Editing a minibinder against the antitoxin HicB

The starting design is a 65-residue helical minibinder that rests its first helix, a loop and its third helix against the bacterial antitoxin HicB. Nothing here is measured: every structure and every effect on binding is a prediction.

Target sequence: MLKNDHYTYRITWSEEDGEYVGLCADFQSLSWLADEPEAALQGIRQLVADVVADLHASGEPVPVPLASKKFSGHFMVRVPPELHRQLALEAAESGVSLNRLASDKLRREGS

Starting binder: MNEIAEALRLAFIFAEMLEENPKDKEAAEGLKAALEIADEYAKKKKIKFFPKSIRKRFEKLIEKQ

Predicted structure:
């Protein structure tokens, strides 16, 4: 019997395969195909449980569920130097920090 | 199921390595080996791990040797 984990699952129909695809956001390399969405979910959940058991047995870190993670809002990204220059100049001309300008641009692209 | 979990992870790792360096013969051999393990398990258990889109991606990467 599978225990309820806190990982994030998705079940999608694949027209090409004529089957449902079970996926897990926390283990992006894993998938499981089945004729019914419930079976695809059961399969991917069992596969994730098996991977977790394997990682645990080998002493490797087990992913913290994305749904349970705390996000500080701080991360680093590398960009081409020319883009870095453009953003810095725009921020200065707009009277805002580089971080504020970048954050505003990321928000607008998502809307 | 431990061996299959590793093979599935390794298949994606080797595929990513091949996308960055298409002439990496060791990564191509690794991908091929991982897929053989996954395919043997899938056939024996009558399950399917990879949608066709992913299968095609892997096969193209192996072909580019």
């Amino acid at each position: 019997m599978l225990k309820n984990d806190h990982y994030t699952y998705r079940i999608t129909w694949s027209e090409e395969d004529g089957e449902y695809v079970g996926l897990c956001a926390d283990f992006q390399s894993l998938s499981w195909l089945a004729d019914e969405p419930e079976a695809a979910l059961q399969g991917i959940r069992q596969l994730v449980a098996d991977v977790v058991a394997d990682l645990h047995a080998s002493g490797e870190p087990v992913p913290v569920p994305l749904a349970s993670k705390k996000f500080s809002g701080h991360f680093m990204v590398r960009v081409p130097p020319e883009l870095h220059r453009q953003l810095a100049l725009e921020a200065a001309e707009s009277g805002v920090s580089l971080n504020r300008l970048a954050s505003d641009k990321l928000r607008r692209e998502g809307s | 199921m431990n061996e299959i979990a590793e093979a599935l992870r390794l298949a994606f790792i080797f595929a990513e390595m091949l996308e960055e360096n298409p002439k990496d013969k060791e990564a191509a051999e690794g991908l091929k080996a991982a897929l053989e393990i996954a395919d043997e398990y899938a056939k024996k258990k009558k399950i399917k791990f990879f949608p066709k889109s992913i299968r095609k991606r892997f096969e193209k990467l192996i072909e580019k040797q």

At the binder's N-terminus, M1 and N2 lie against target D50 and D54. Along helix 1, A5 meets target V51, L8 meets target L30 and L47, and F12 meets target S29. In the loop, I47 and F49 lean on target W32 and P51 on target L33, while K48 forms a salt bridge with target E19 and a backbone hydrogen bond with target L33. Helix 3 presents K52 and K56 to the target's acidic loop at E16 and D17. Each mutant is made by editing the incumbent, the best binder design so far.

1. R9→K, F12→I and K56→R together give a poorer predicted binder. K9 forms salt bridges with target D54 and E60, I12 reaches target L30 as well as S29, and R56 keeps the bridge to target E16. The added contacts do not explain the decline, and no single edit can be blamed.

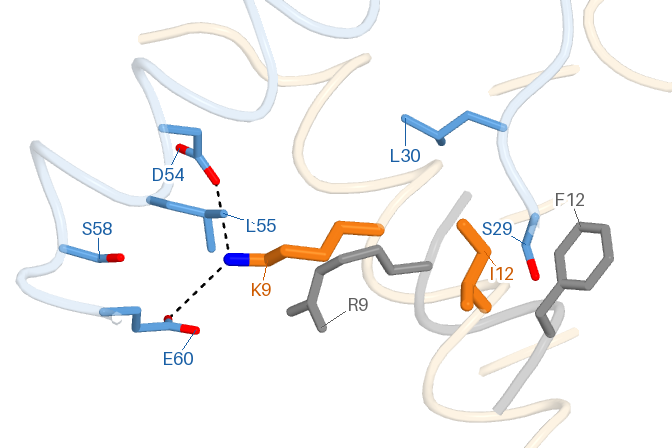
R9→K and F12→I near target S29, L30, D54 and E60, with old side chains gray, new ones orange and target residues blue. Here and below, any dashes link polar atoms that lie close in one sampled model; the text follows the consensus of the predictions, so the two can differ.

2. With S53→N, computed binding goes down sharply. This helix 3 serine only grazes target E16, yet the mutant has no reliable placement on the target. So faint a contact leaves the size of the loss unexplained.

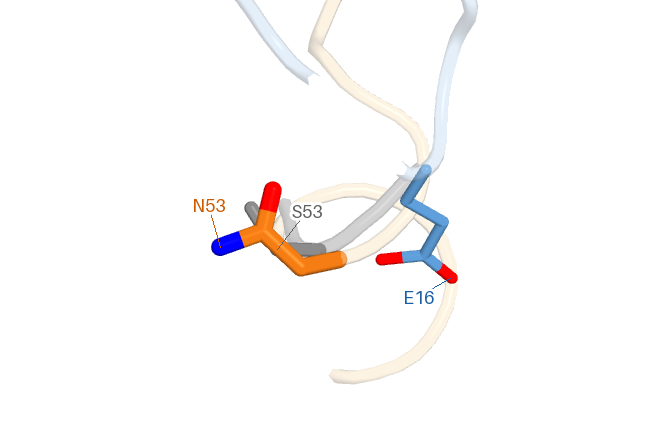
S53→N beside target E16, with the mutant laid onto the earlier design's pose.

3. K52→E is predicted to impair binding severely. The lysine lies against target E16 and D17, with a backbone hydrogen bond to the latter, whereas the mutant finds no convincing pose. Repulsion between glutamate and this acidic loop is the likely cause.

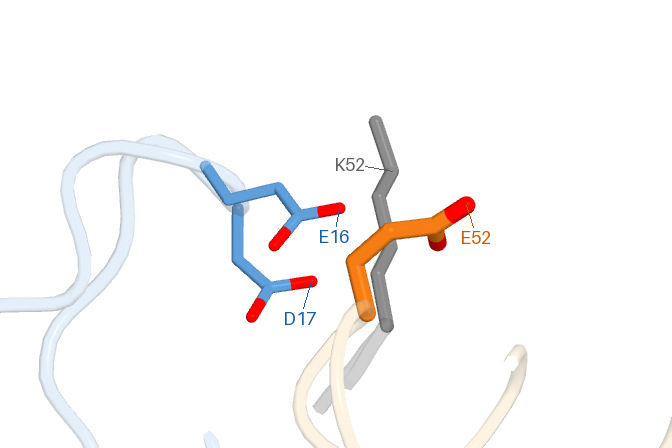
K52→E with target E16 and D17.

4. A5→L is expected to hurt. In helix 1, alanine sits against target V51, and leucine extends to target D54 as well. The larger side chain may crowd a close approach between the binder and target helices.

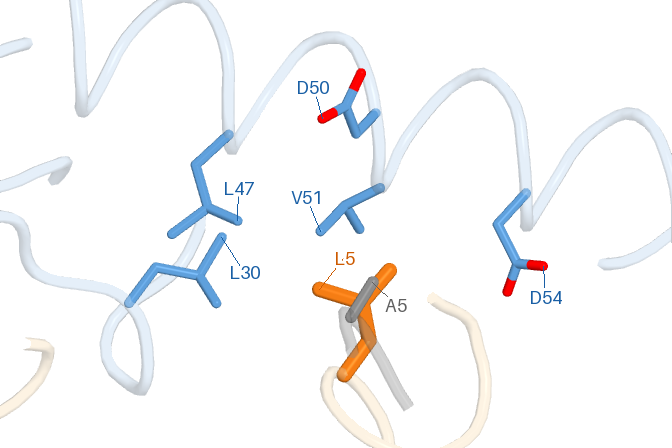
A5→L among target L30, L47, D50, V51 and D54.

5. The mutant carrying A5→V and F49→S is far less likely to bind, by the model, and its position becomes uncertain. Serine removes the ring that covers target W32 and L47, while valine adds bulk beside target V51. Either edit could be responsible.

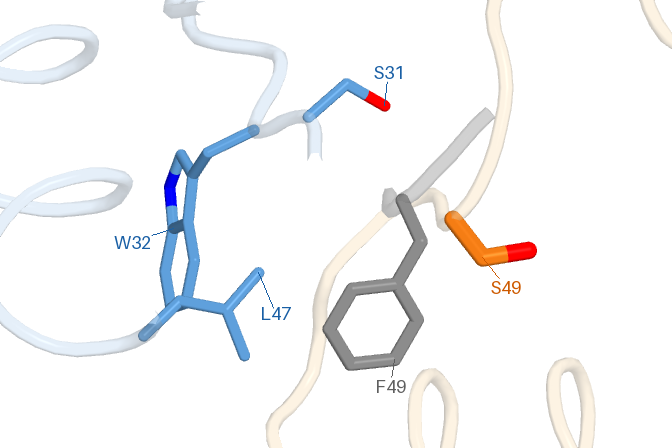
F49→S with target S31, W32 and L47.

6. M1→S with F12→W is predicted to improve binding, and this mutant becomes the incumbent. Serine gives up most of methionine's contact with target D50, while tryptophan rests on target S29 as phenylalanine does. A broader ring may cover that target loop better, although the paired edits leave the credit unassigned.

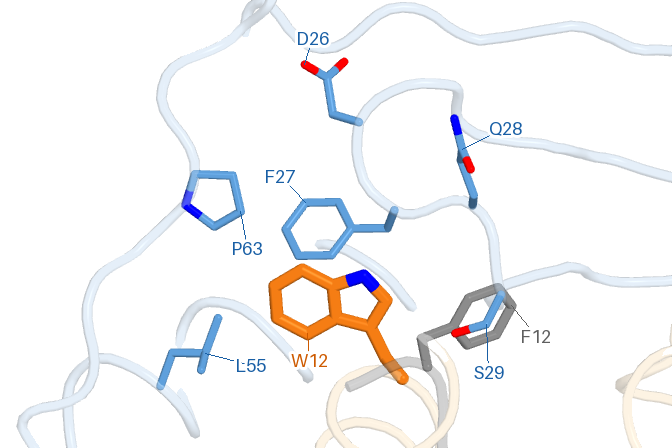
F12→W near target D26, F27, Q28 and S29, with the old binder laid onto the new pose.

7. A5→K and E6→N make a much poorer predicted binder, with no dependable pose. In the incumbent, A5 nestles against target D50, V51 and D54, and E6 just brushes target D54. Lysine might seem suited to those acids, but as with leucine, there may be too little room.

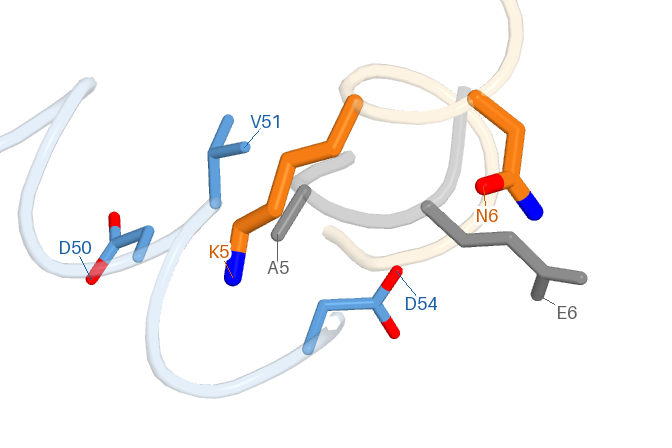
A5→K and E6→N with target D50, V51 and D54.

8. L8→D together with F49→L is expected to hurt badly. L8 contacts target L30 and L47, and F49 contacts target W32 and L47, but the mutant cannot be placed with confidence. Burying a charge against leucines is a plausible cost, though the aspartate is not tested alone.

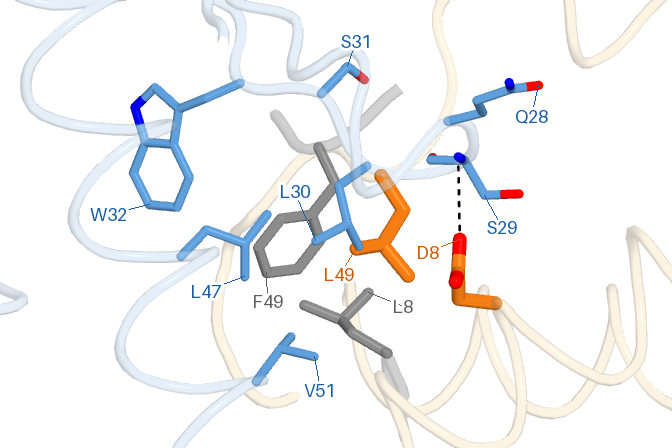
L8→D and F49→L near target L30, S31, W32 and L47.

9. After W12→V and K52→Y, computed binding falls steeply, and no trustworthy complex emerges. One edit takes the large ring away from target S29, and the other removes a positive charge beside target E16 and D17. This mutant cannot separate their effects.

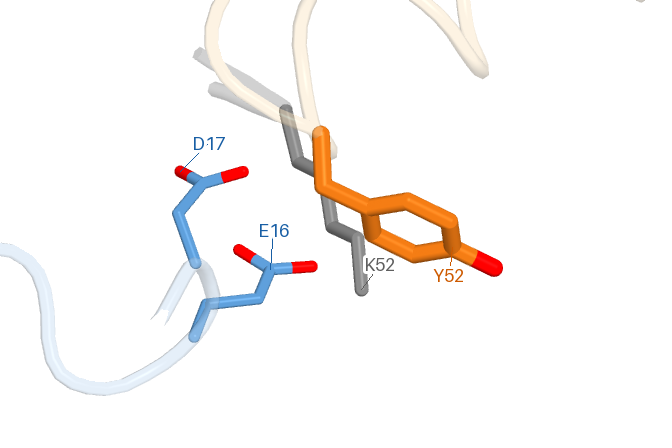
K52→Y with target E16 and D17.

10. W12→M is predicted to impair binding. Methionine still lies on target S29, so the partner is unchanged. A slender, flexible chain probably covers this surface less well than the rigid indole ring.

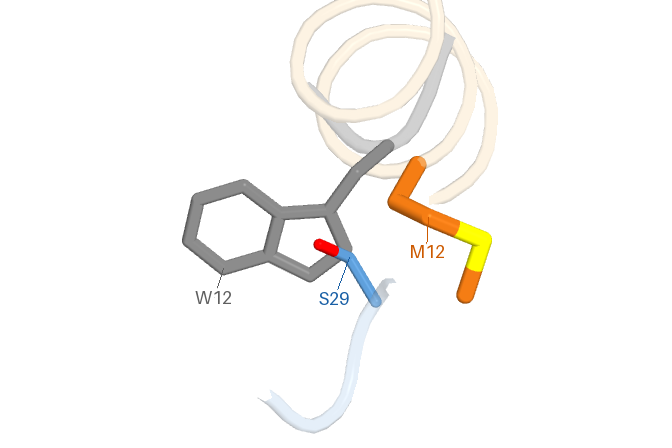
W12→M at target S29, with the old binder laid onto the new pose.

11. W12→V alone leaves the design far less likely to bind, by the model. Valine also touches target S29, while binder F49 loses target L47 and binder K52 gains a hydrogen bond to the backbone of target E16. The order of tryptophan, methionine and valine suggests that size matters here. This edit could also account for mutant 9, leaving the effect of K52→Y unknown.

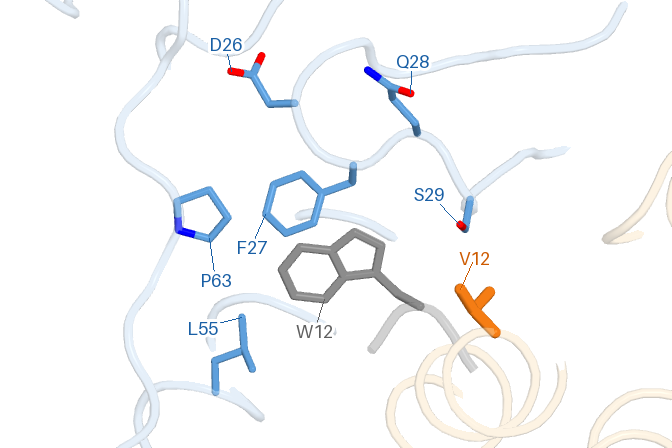
W12→V near target D26, F27, Q28 and S29.

12. With A15→G, computed binding goes down. Neither residue keeps a lasting contact with the target, so the interface offers no explanation. Glycine favors helices less than alanine does and may loosen helix 1.

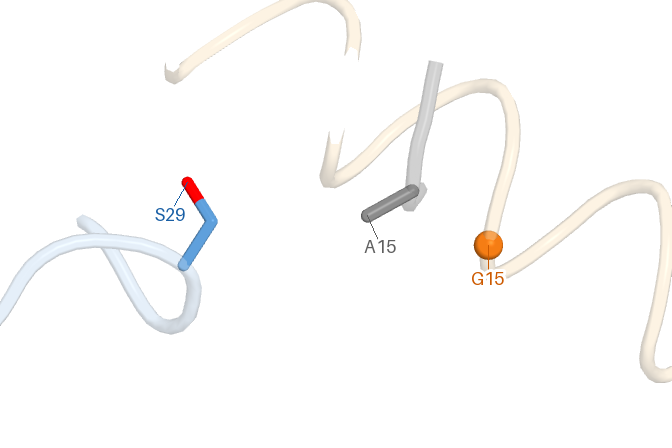
A15→G with target S29.

13. K48→N and S53→Y yield a poorer predicted binder. Asparagine preserves the backbone bond to target L33 but replaces the salt bridge to target E19 with a hydrogen bond. Tyrosine only skims target E16 and L23, and binder E20 gains a bridge to target R78. Losing the K48 charge pair may matter, but position 53 is already sensitive in mutant 2.

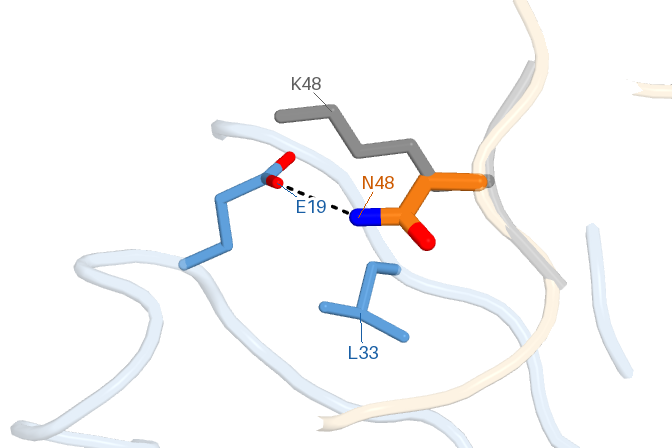
K48→N with target E19 and L33.

14. L8→V is expected to help, and it is carried forward. Leucine presses on target L30 and L47, whereas valine scarcely reaches the former. Elsewhere, binder R9 settles against target V51 and binder K52 hydrogen-bonds to the backbone of target E16. The benefit may come from this reseating, since valine itself touches less.

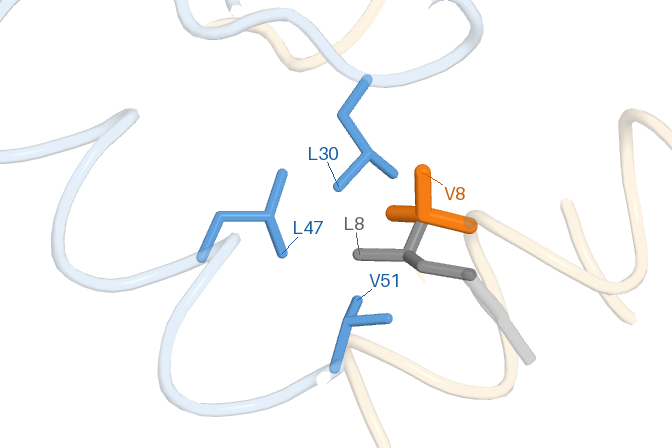
L8→V with target L30, L47 and V51.

15. With V8→M, R9→M and F49→L, computed binding goes up, giving a new incumbent. M8 lies across target L30 and S31, and M9 moves to target S29, giving up arginine's contact with target V51 and bridge to target E60. L49 keeps the backbone hydrogen bond to target S31 and the contact with target W32, which binder Y41 now joins. Binder A5 leaves target D50 and V51. Helix 1 appears to shift its grip toward the target loop, though no edit earns the credit alone.

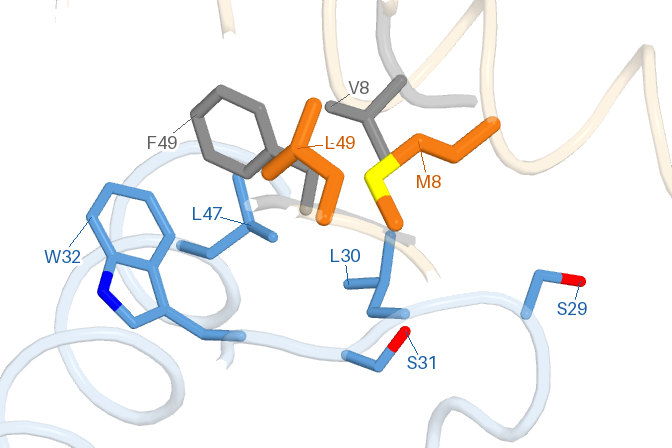
V8→M and F49→L among target S29, L30, S31, W32 and L47.

16. S1→M and L49→V leave predicted binding about the same, so the incumbent stays. Where serine has no steady partner, methionine reaches target W32, L47 and D50, and binder M9 adds target V51. Valine keeps the backbone bond to target S31, but both it and binder Y41 lose target W32. The gains and losses may cancel.

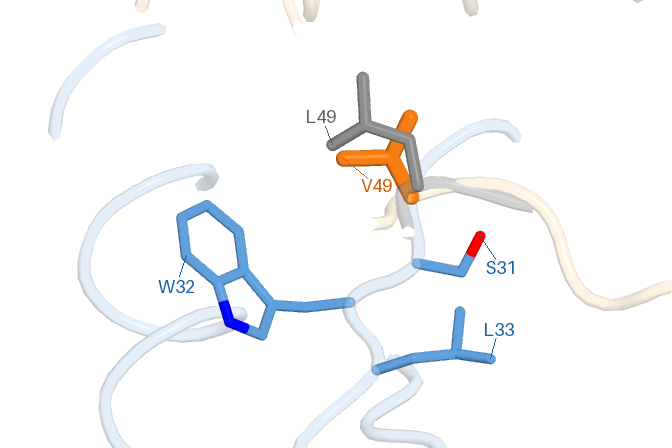
L49→V with target S31, W32 and L33.

17. N2→A, M8→Q and F50→L are together predicted to impair binding. A2 keeps target D54 but loses D50, Q8 stays on target L30 and hydrogen-bonds to target S31, and position 50 remains peripheral. Binder S1, I4 and K48 gain contacts, while Y41 parts from target W32. The new hydrogen bonds may not repay the cost of stripping water from glutamine, but the other edits could also contribute.

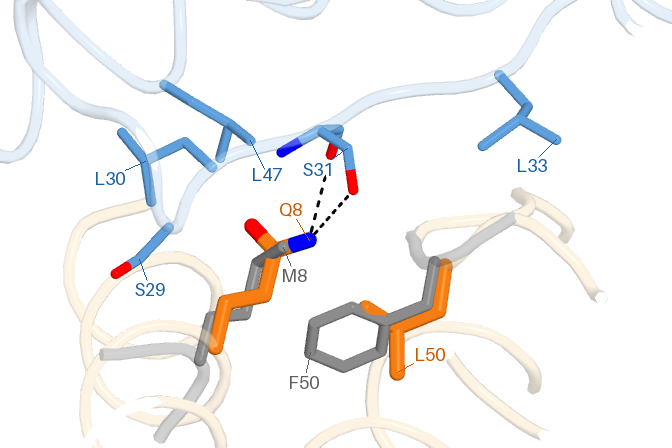
M8→Q and F50→L among target S29, L30, S31, L33 and L47.

The best design is mutant 15, a far better predicted binder than the start, with a confidently modelled interface. Its net edits are M1→S, L8→M, R9→M, F12→W and F49→L.

Final binder: SNEIAEAMMLAWIFAEMLEENPKDKEAAEGLKAALEIADEYAKKKKIKLFPKSIRKRFEKLIEKQ

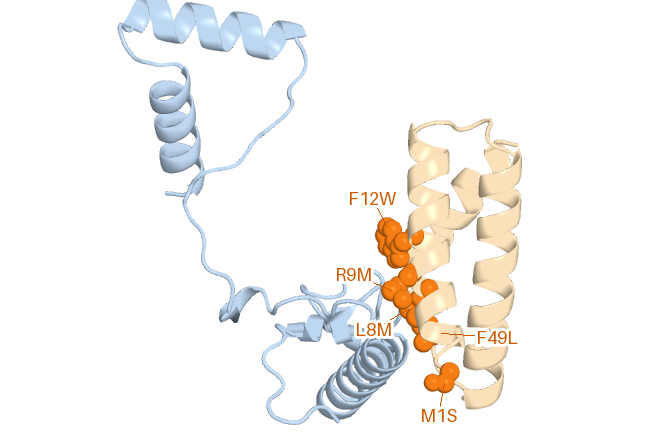
The final complex, with the target pale blue, the binder pale orange and side chains that differ from the start as orange spheres.

Against this target, the predictions favor nonpolar cover for the target loop from S29 to S31. Binder position 12 does best with a large aromatic residue, and methionines at 8 and 9 serve well in combination. Position 8 accepts nonpolar side chains of several sizes. The binder loop adds backbone hydrogen bonds to target S31 and L33, with P51 against target V21 and L33. Binder Y41, I47 and a hydrophobic residue at 49 gather around target W32, while binder N2 rests on target D50 and D54.

The predictions also favor positive charges facing target E16, D17 and E19, supplied by binder K48, K52 and K56. They argue most directly against an acid at binder position 52, a smaller residue at 12, asparagine at 53, glycine at 15 and added bulk at 5. Polar residues at 8 or 49 also look unfavorable, although that evidence comes only from combined edits.